# Mutational analysis of a minibinder against the Mfer_0534 RCK N-terminal domain

The target is the RCK N-terminal domain of the uncharacterized protein Mfer_0534 from Methanothermus fervidus.

Target sequence: KNHFILCGFGRVGSTAFKELKKRKQKVVIIEKNKDLVETELWSDPNIIAIPGDATKENVLRYAGIERAKCIIIATGSDVDNLFITIEAKELNPKIWIVARASERENISRLKKAGANRIIS

Starting binder sequence: MTKEEAQELLKEEIKFKDMSKLDEDTKTAFKALEAFLDGDEEKAKELYDKIVEKHGDAIYYIIKALQILVNAGLISLEDGYEIYDAFMKAVN

All structures and binding effects described here are computed, and experiments would be needed to confirm them.

## The binder's periphery and helix 4

The mutation p.Leu22Thr leaves predicted binding about equal to that of the starting design, which remains the reference. Neither leucine nor threonine at this loop position holds a lasting contact with the target. Elsewhere, binder Tyr84 picks up packing against target Arg61, without evident benefit.

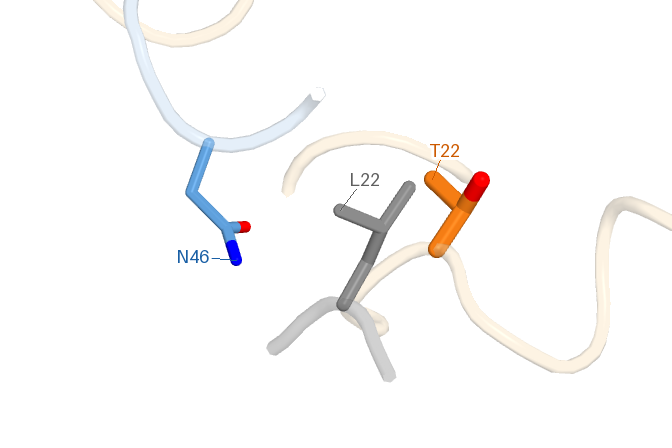
The p.Leu22Thr site with target Asn46, showing the old side chain in gray, the new one in orange and the target residue in blue. The close-ups each come from a single predicted structure, whose polar contacts are dashed; only those that persist from model to model count as bonds in the text.

Mutant p.Tyr60Arg behaves as a severely compromised binder in the predictions and is set aside. In the reference, Tyr60 on helix 4 rests against target His3, Lys26, Val28 and Ile48. With arginine, the binder cannot be placed reliably. A flexible, positive side chain probably substitutes poorly for a flat ring on this partly hydrophobic patch, especially beside a lysine.

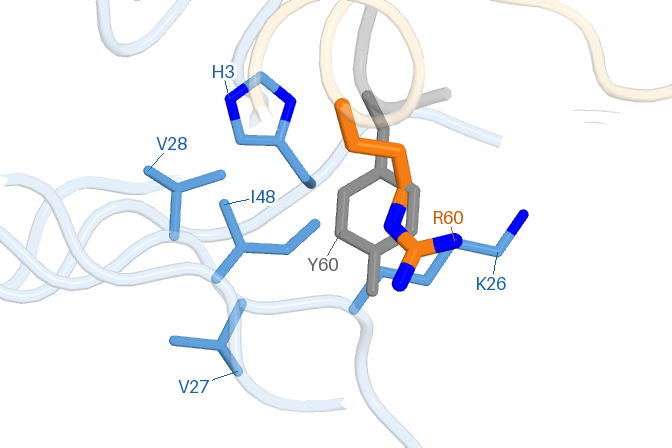
The p.Tyr60Arg site with target His3, Lys26, Val28 and Ile48.

In a word, the predicted effect of p.Gly80Asn is neutral, and the reference is unchanged. Gly80 on helix 5 only grazes target Tyr62, and asparagine forms no persistent contact. There appears to be room for the added amide, but no partner for it.

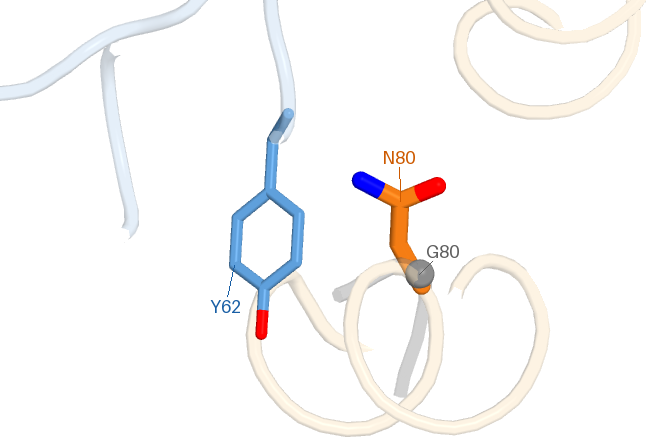
The p.Gly80Asn site beside target Tyr62.

The mutation p.Ile63Asn leaves the binder weaker by prediction and is not kept. Ile63 on helix 4 sits against target Ala63, whereas the mutant has no dependable binding geometry. A plausible reason is that a polar amide is costly to bury against a methyl group, which offers no hydrogen bond in return.

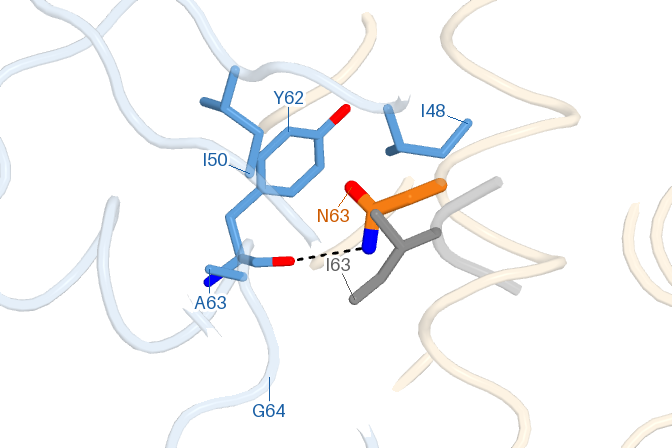
The p.Ile63Asn site with target Ile48, Ile50, Tyr62 and Ala63.

## The target's N-terminal segment and helical surfaces

Mutant p.His55Ser is modelled as a greatly improved binder and becomes the reference. His55 on helix 3 only brushes target Lys1, and serine makes similarly faint contact with target Lys1 and Lys26. The main change is at binder Asp57, which now lies against target Asn2 and hydrogen-bonds to the backbone and side chain of target His3. The smaller residue may let this loop settle onto the target, outweighing a lost hydrogen bond from binder Gln67 to the target Ile47 backbone.

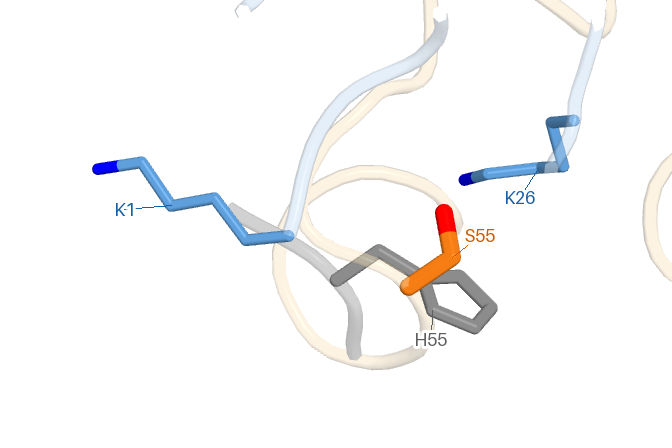
The p.His55Ser site with target Lys1 and Lys26.

For p.Tyr81Ile, the computed verdict is better, and the mutation is carried forward. Tyr81 on helix 5 contacts target Tyr62; isoleucine preserves that contact and also reaches target Asn58. Its compact, branched side chain may fit this helical surface more closely than the ring. Binder Lys64 also gains a hydrogen bond to target Asn46.

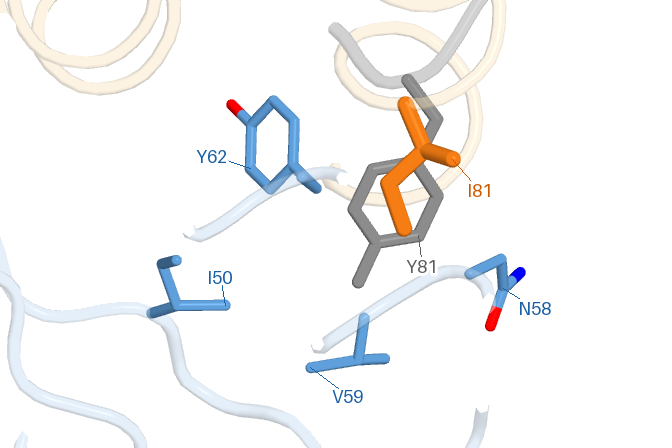
The p.Tyr81Ile site with target Ile50, Asn58, Val59 and Tyr62.

The mutation p.Asn71Lys leaves the binder with lower predicted affinity, so asparagine stays. At this helix 4 position, either residue leans on target Trp42 and hydrogen-bonds to its backbone. Nearby, however, binder Gln67 gives up packing on target Ile50 and its hydrogen bond to target Tyr62, instead engaging target Trp42 and the Ile47 backbone. This shift may explain the penalty. The bond from binder Lys64 to target Asn46 also disappears.

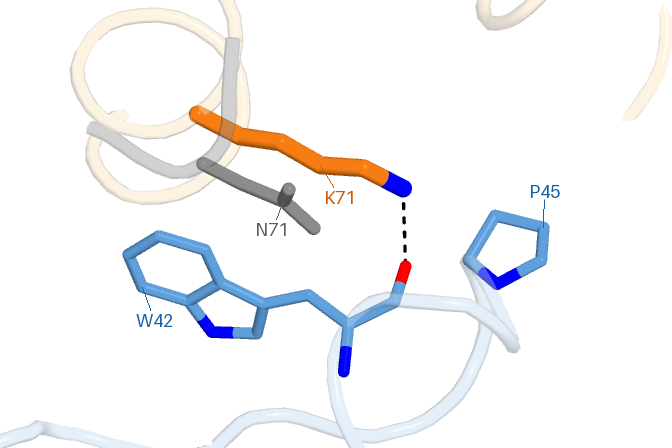
The p.Asn71Lys site with target Trp42 and Pro45.

Mutant p.Asp57Ser is predicted to be a much poorer binder and is dropped. The loop aspartate's packing against target Asn2 and hydrogen bonds to target His3 give way to glancing contacts. Binder Gly56, Tyr60 and Lys64 also lose interactions with target Arg67, His3 and Asn46, respectively, although binder Tyr61 now meets target Lys26. Shorter and uncharged, serine seems unable to anchor the loop in this basic region.

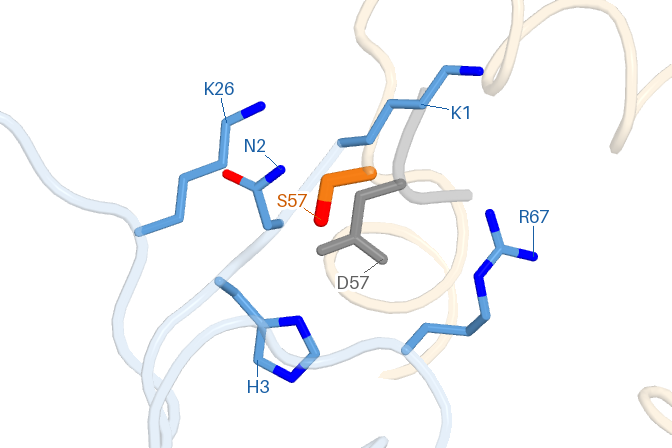
The p.Asp57Ser site with target Lys1, Asn2, His3, Lys26 and Arg67.

Summed up briefly, p.Tyr60Asp is far worse in predicted binding, and the reference stands. Aspartate contacts target Lys26 and forms a salt bridge with it, but abandons the ring's packing on target His3, Val28 and Ile48. The neighboring loop loosens too, with losses at binder Gly56 and Asp57. Charge pairing apparently cannot replace broad coverage of this patch.

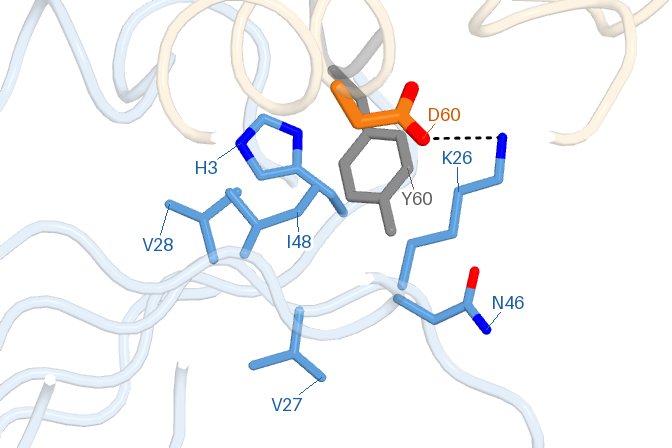
The p.Tyr60Asp site with target His3, Lys26, Val28 and Ile48.

The mutation p.Asn71Met leaves an equally good binder by prediction and is not adopted. Methionine forfeits the hydrogen bond to the target Trp42 backbone, but still lies against that residue and extends to target Pro45. Added nonpolar contact may offset the missing bond. Binder Lys64 again releases target Asn46, suggesting that this interaction matters little.

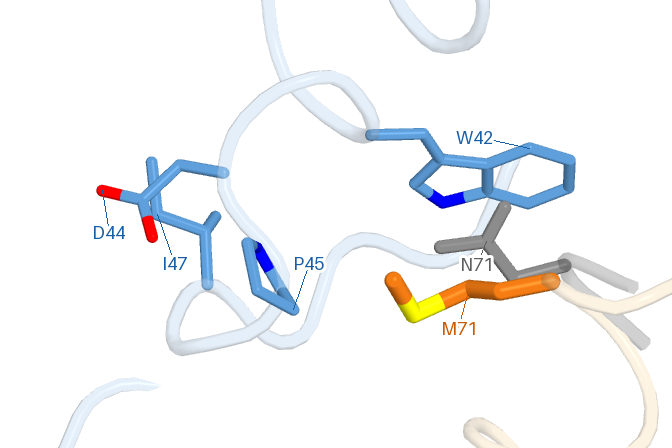
The p.Asn71Met site with target Trp42, Asp44, Pro45 and Ile47.

## The interface helices and their supporting scaffold

The double mutant p.Leu37Ala with p.Ile59Val behaves as an improved binder in the predictions and becomes the reference. Position 37 on helix 2 has no stable target contact before or after. On helix 4, valine rests against target Arg67 as isoleucine does, while the bond from binder Lys64 to target Asn46 is lost. These contacts do not explain the gain, and neither mutation can be credited alone.

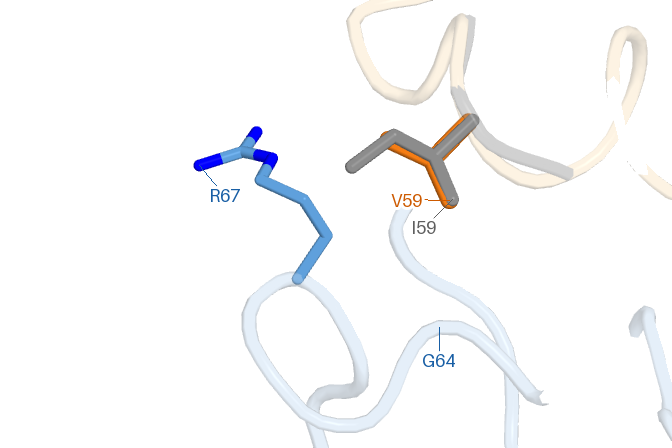
The p.Ile59Val site with target Gly64 and Arg67.

The one-word prediction for p.Lys64Met is neutral, and lysine is retained. Methionine at this helix 4 position keeps the contact with target Ile48 and adds one with target Asn46, while binder Ile63 also reaches Ile48. The result suggests that lysine contributes mainly through its hydrocarbon stem, which methionine can mimic.

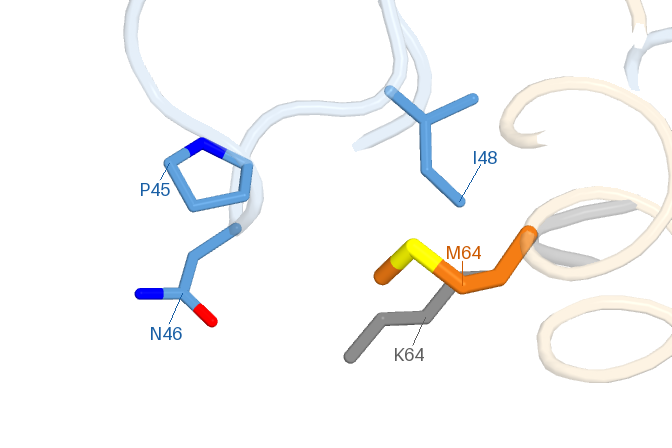
The p.Lys64Met site with target Pro45, Asn46 and Ile48.

The mutation p.Tyr84Ser leaves expected binding essentially unchanged and is not carried forward. Tyr84 on helix 5 lies across target Arg61 and Tyr62, whereas serine contacts only Tyr62. The aromatic ring and its packing against the arginine therefore appear dispensable.

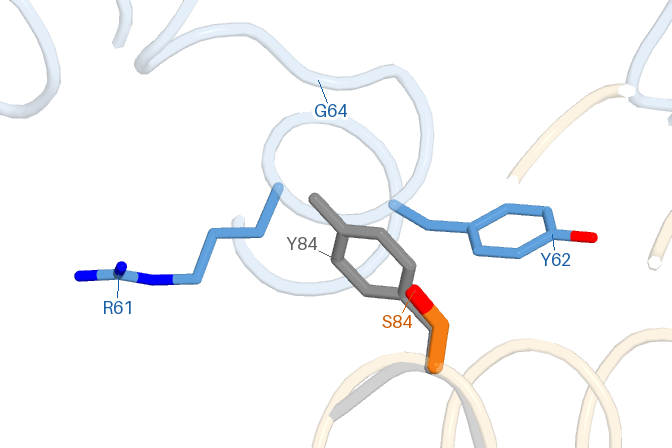
The p.Tyr84Ser site with target Arg61, Tyr62 and Gly64.

The mutant combining p.Glu12Lys and p.Ala32Ser is modelled as a stronger binder, and both mutations enter the reference. The positions lie on helices 1 and 2, respectively, and neither consistently touches the target in either form. An indirect effect on charge balance or helix packing is possible, but the contacts offer no explanation and the individual contributions are unresolved.

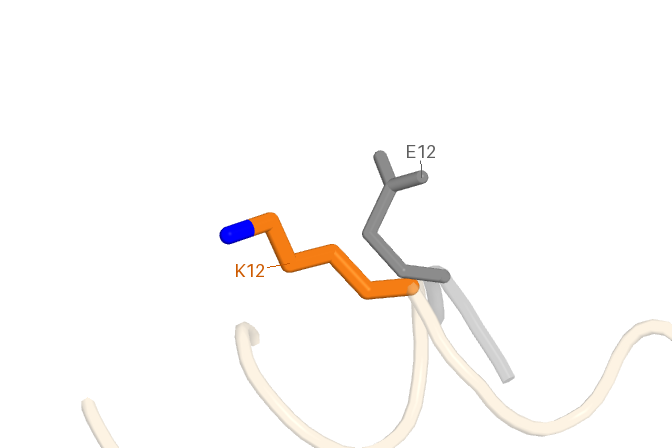
The p.Glu12Lys site, with no target residue near enough to be drawn.

## The target's strands and aromatic side chains

Taken together, p.Gly56Asn and p.Tyr60Met are, in short, far worse for predicted binding, and neither is kept. In the loop, the backbone hydrogen bond from Gly56 to target Arg67 disappears, and asparagine only skims target Lys1 and Asn2. Met60 retains contact with target His3, Lys26 and Ile48 but misses Val28. Binder Asp57 exchanges its hold on target Asn2 and His3 for a salt bridge with Lys26. Loss of glycine's backbone freedom, loss of the ring, or both could be responsible.

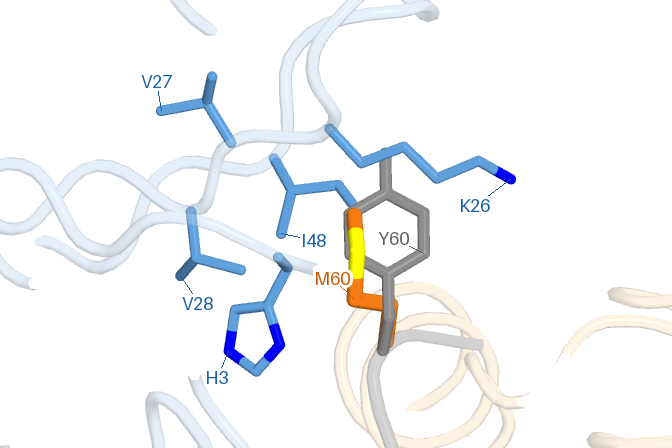
The p.Tyr60Met site with target His3, Lys26, Val28 and Ile48.

The mutation p.Tyr84Gly leaves a weaker predicted binder, so the reference holds. Packing against target Arg61 and Tyr62 vanishes, and a new contact between binder Tyr61 and target Lys26 does not compensate. Since serine is tolerated here, the penalty may come from losing the remaining Tyr62 contact or from glycine's tendency to destabilize a helix.

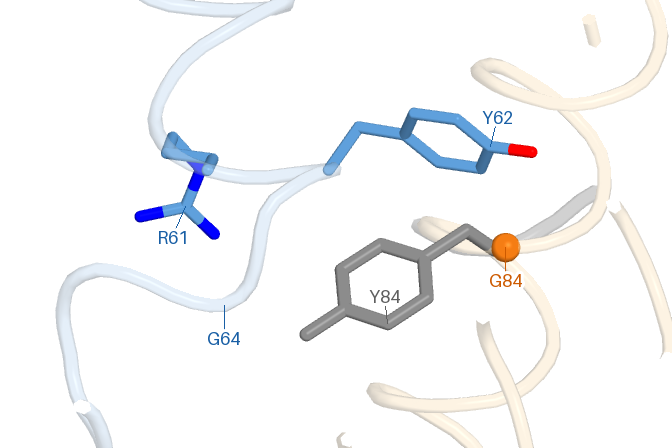
The p.Tyr84Gly site with target Arg61, Tyr62 and Gly64.

The helix 4 double mutant p.Gln67Met with p.Asn71Leu is computed to be a heavily compromised binder and is discarded. Gln67 nestles against target Ile48, Ile50 and Tyr62, hydrogen-bonding to Tyr62 and the Ala49 backbone; methionine only contacts target Trp42 and Tyr62. Leu71 stays against Trp42 but lacks asparagine's hydrogen bond to it. The earlier tolerance of methionine at 71 points toward Gln67 as the costlier loss, although this mutant does not isolate it.

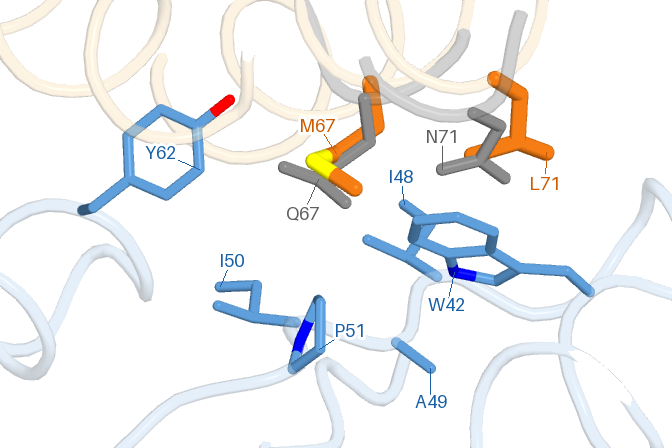
The p.Gln67Met and p.Asn71Leu sites with target Trp42, Ile48, Ala49, Ile50 and Tyr62.

In a word, the prediction for p.Asn71Tyr is worse, and the reference is retained. Tyrosine still lies against target Trp42 but trades the hydrogen bond to it for bonds to the backbone of target Ile47 and Ala49. Meanwhile, binder Gln67 loses its packing on target Ile48 and Ile50. As with lysine at this position, the cost may come from displacing a well-seated neighbor.

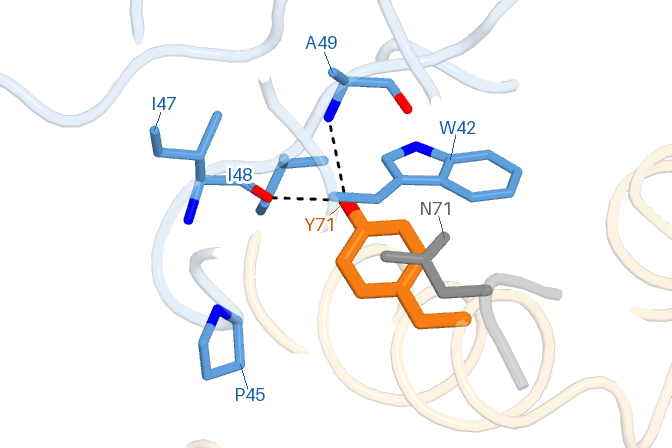
The p.Asn71Tyr site with target Trp42, Ile47, Ile48 and Ala49.

## The interface as a whole

The best design of the series carries p.Glu12Lys, p.Ala32Ser, p.Leu37Ala, p.His55Ser, p.Ile59Val and p.Tyr81Ile. It is predicted to bind far better than the starting design, and its interface is modelled with confidence.

Final binder sequence: MTKEEAQELLKKEIKFKDMSKLDEDTKTAFKSLEAFADGDEEKAKELYDKIVEKSGDAVYYIIKALQILVNAGLISLEDGIEIYDAFMKAVN

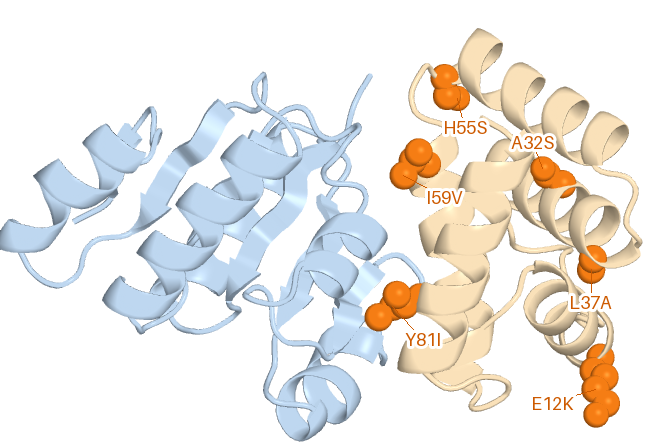
The whole final complex, with the target in pale blue, the binder in pale orange and side chains that differ from the start as orange spheres.

The predictions favor a binder that combines nonpolar packing with precisely placed hydrogen bonds. Its clearest requirements are an aspartate at 57 to engage target Asn2 and His3, and a tyrosine at 60 to cover target His3, Lys26, Val28 and Ile48. A hydrophobic residue such as isoleucine suits position 63. Binder Gly56 and Gln67, which hydrogen-bond to the target, also appear worth preserving, though the evidence comes from double mutants.

Around this core, the predictions prefer a small serine to histidine at binder position 55, and a branched isoleucine to tyrosine at 81, facing target Asn58 and Tyr62. Binder position 64 accepts lysine or methionine, 71 asparagine or methionine, and 84 tyrosine or serine. The binder's Ala37 with Val59, and Lys12 with Ser32, are supported only as pairs.

The changes to avoid in the binder, according to the predictions, are a charge of either sign at 60, serine at 57, a polar amide at 63, glycine at 84, and residues at 71 that disturb Gln67, as lysine and tyrosine do. A new salt bridge or hydrogen bond is not expected to help when it comes at the expense of the packing made by Tyr60 or Gln67.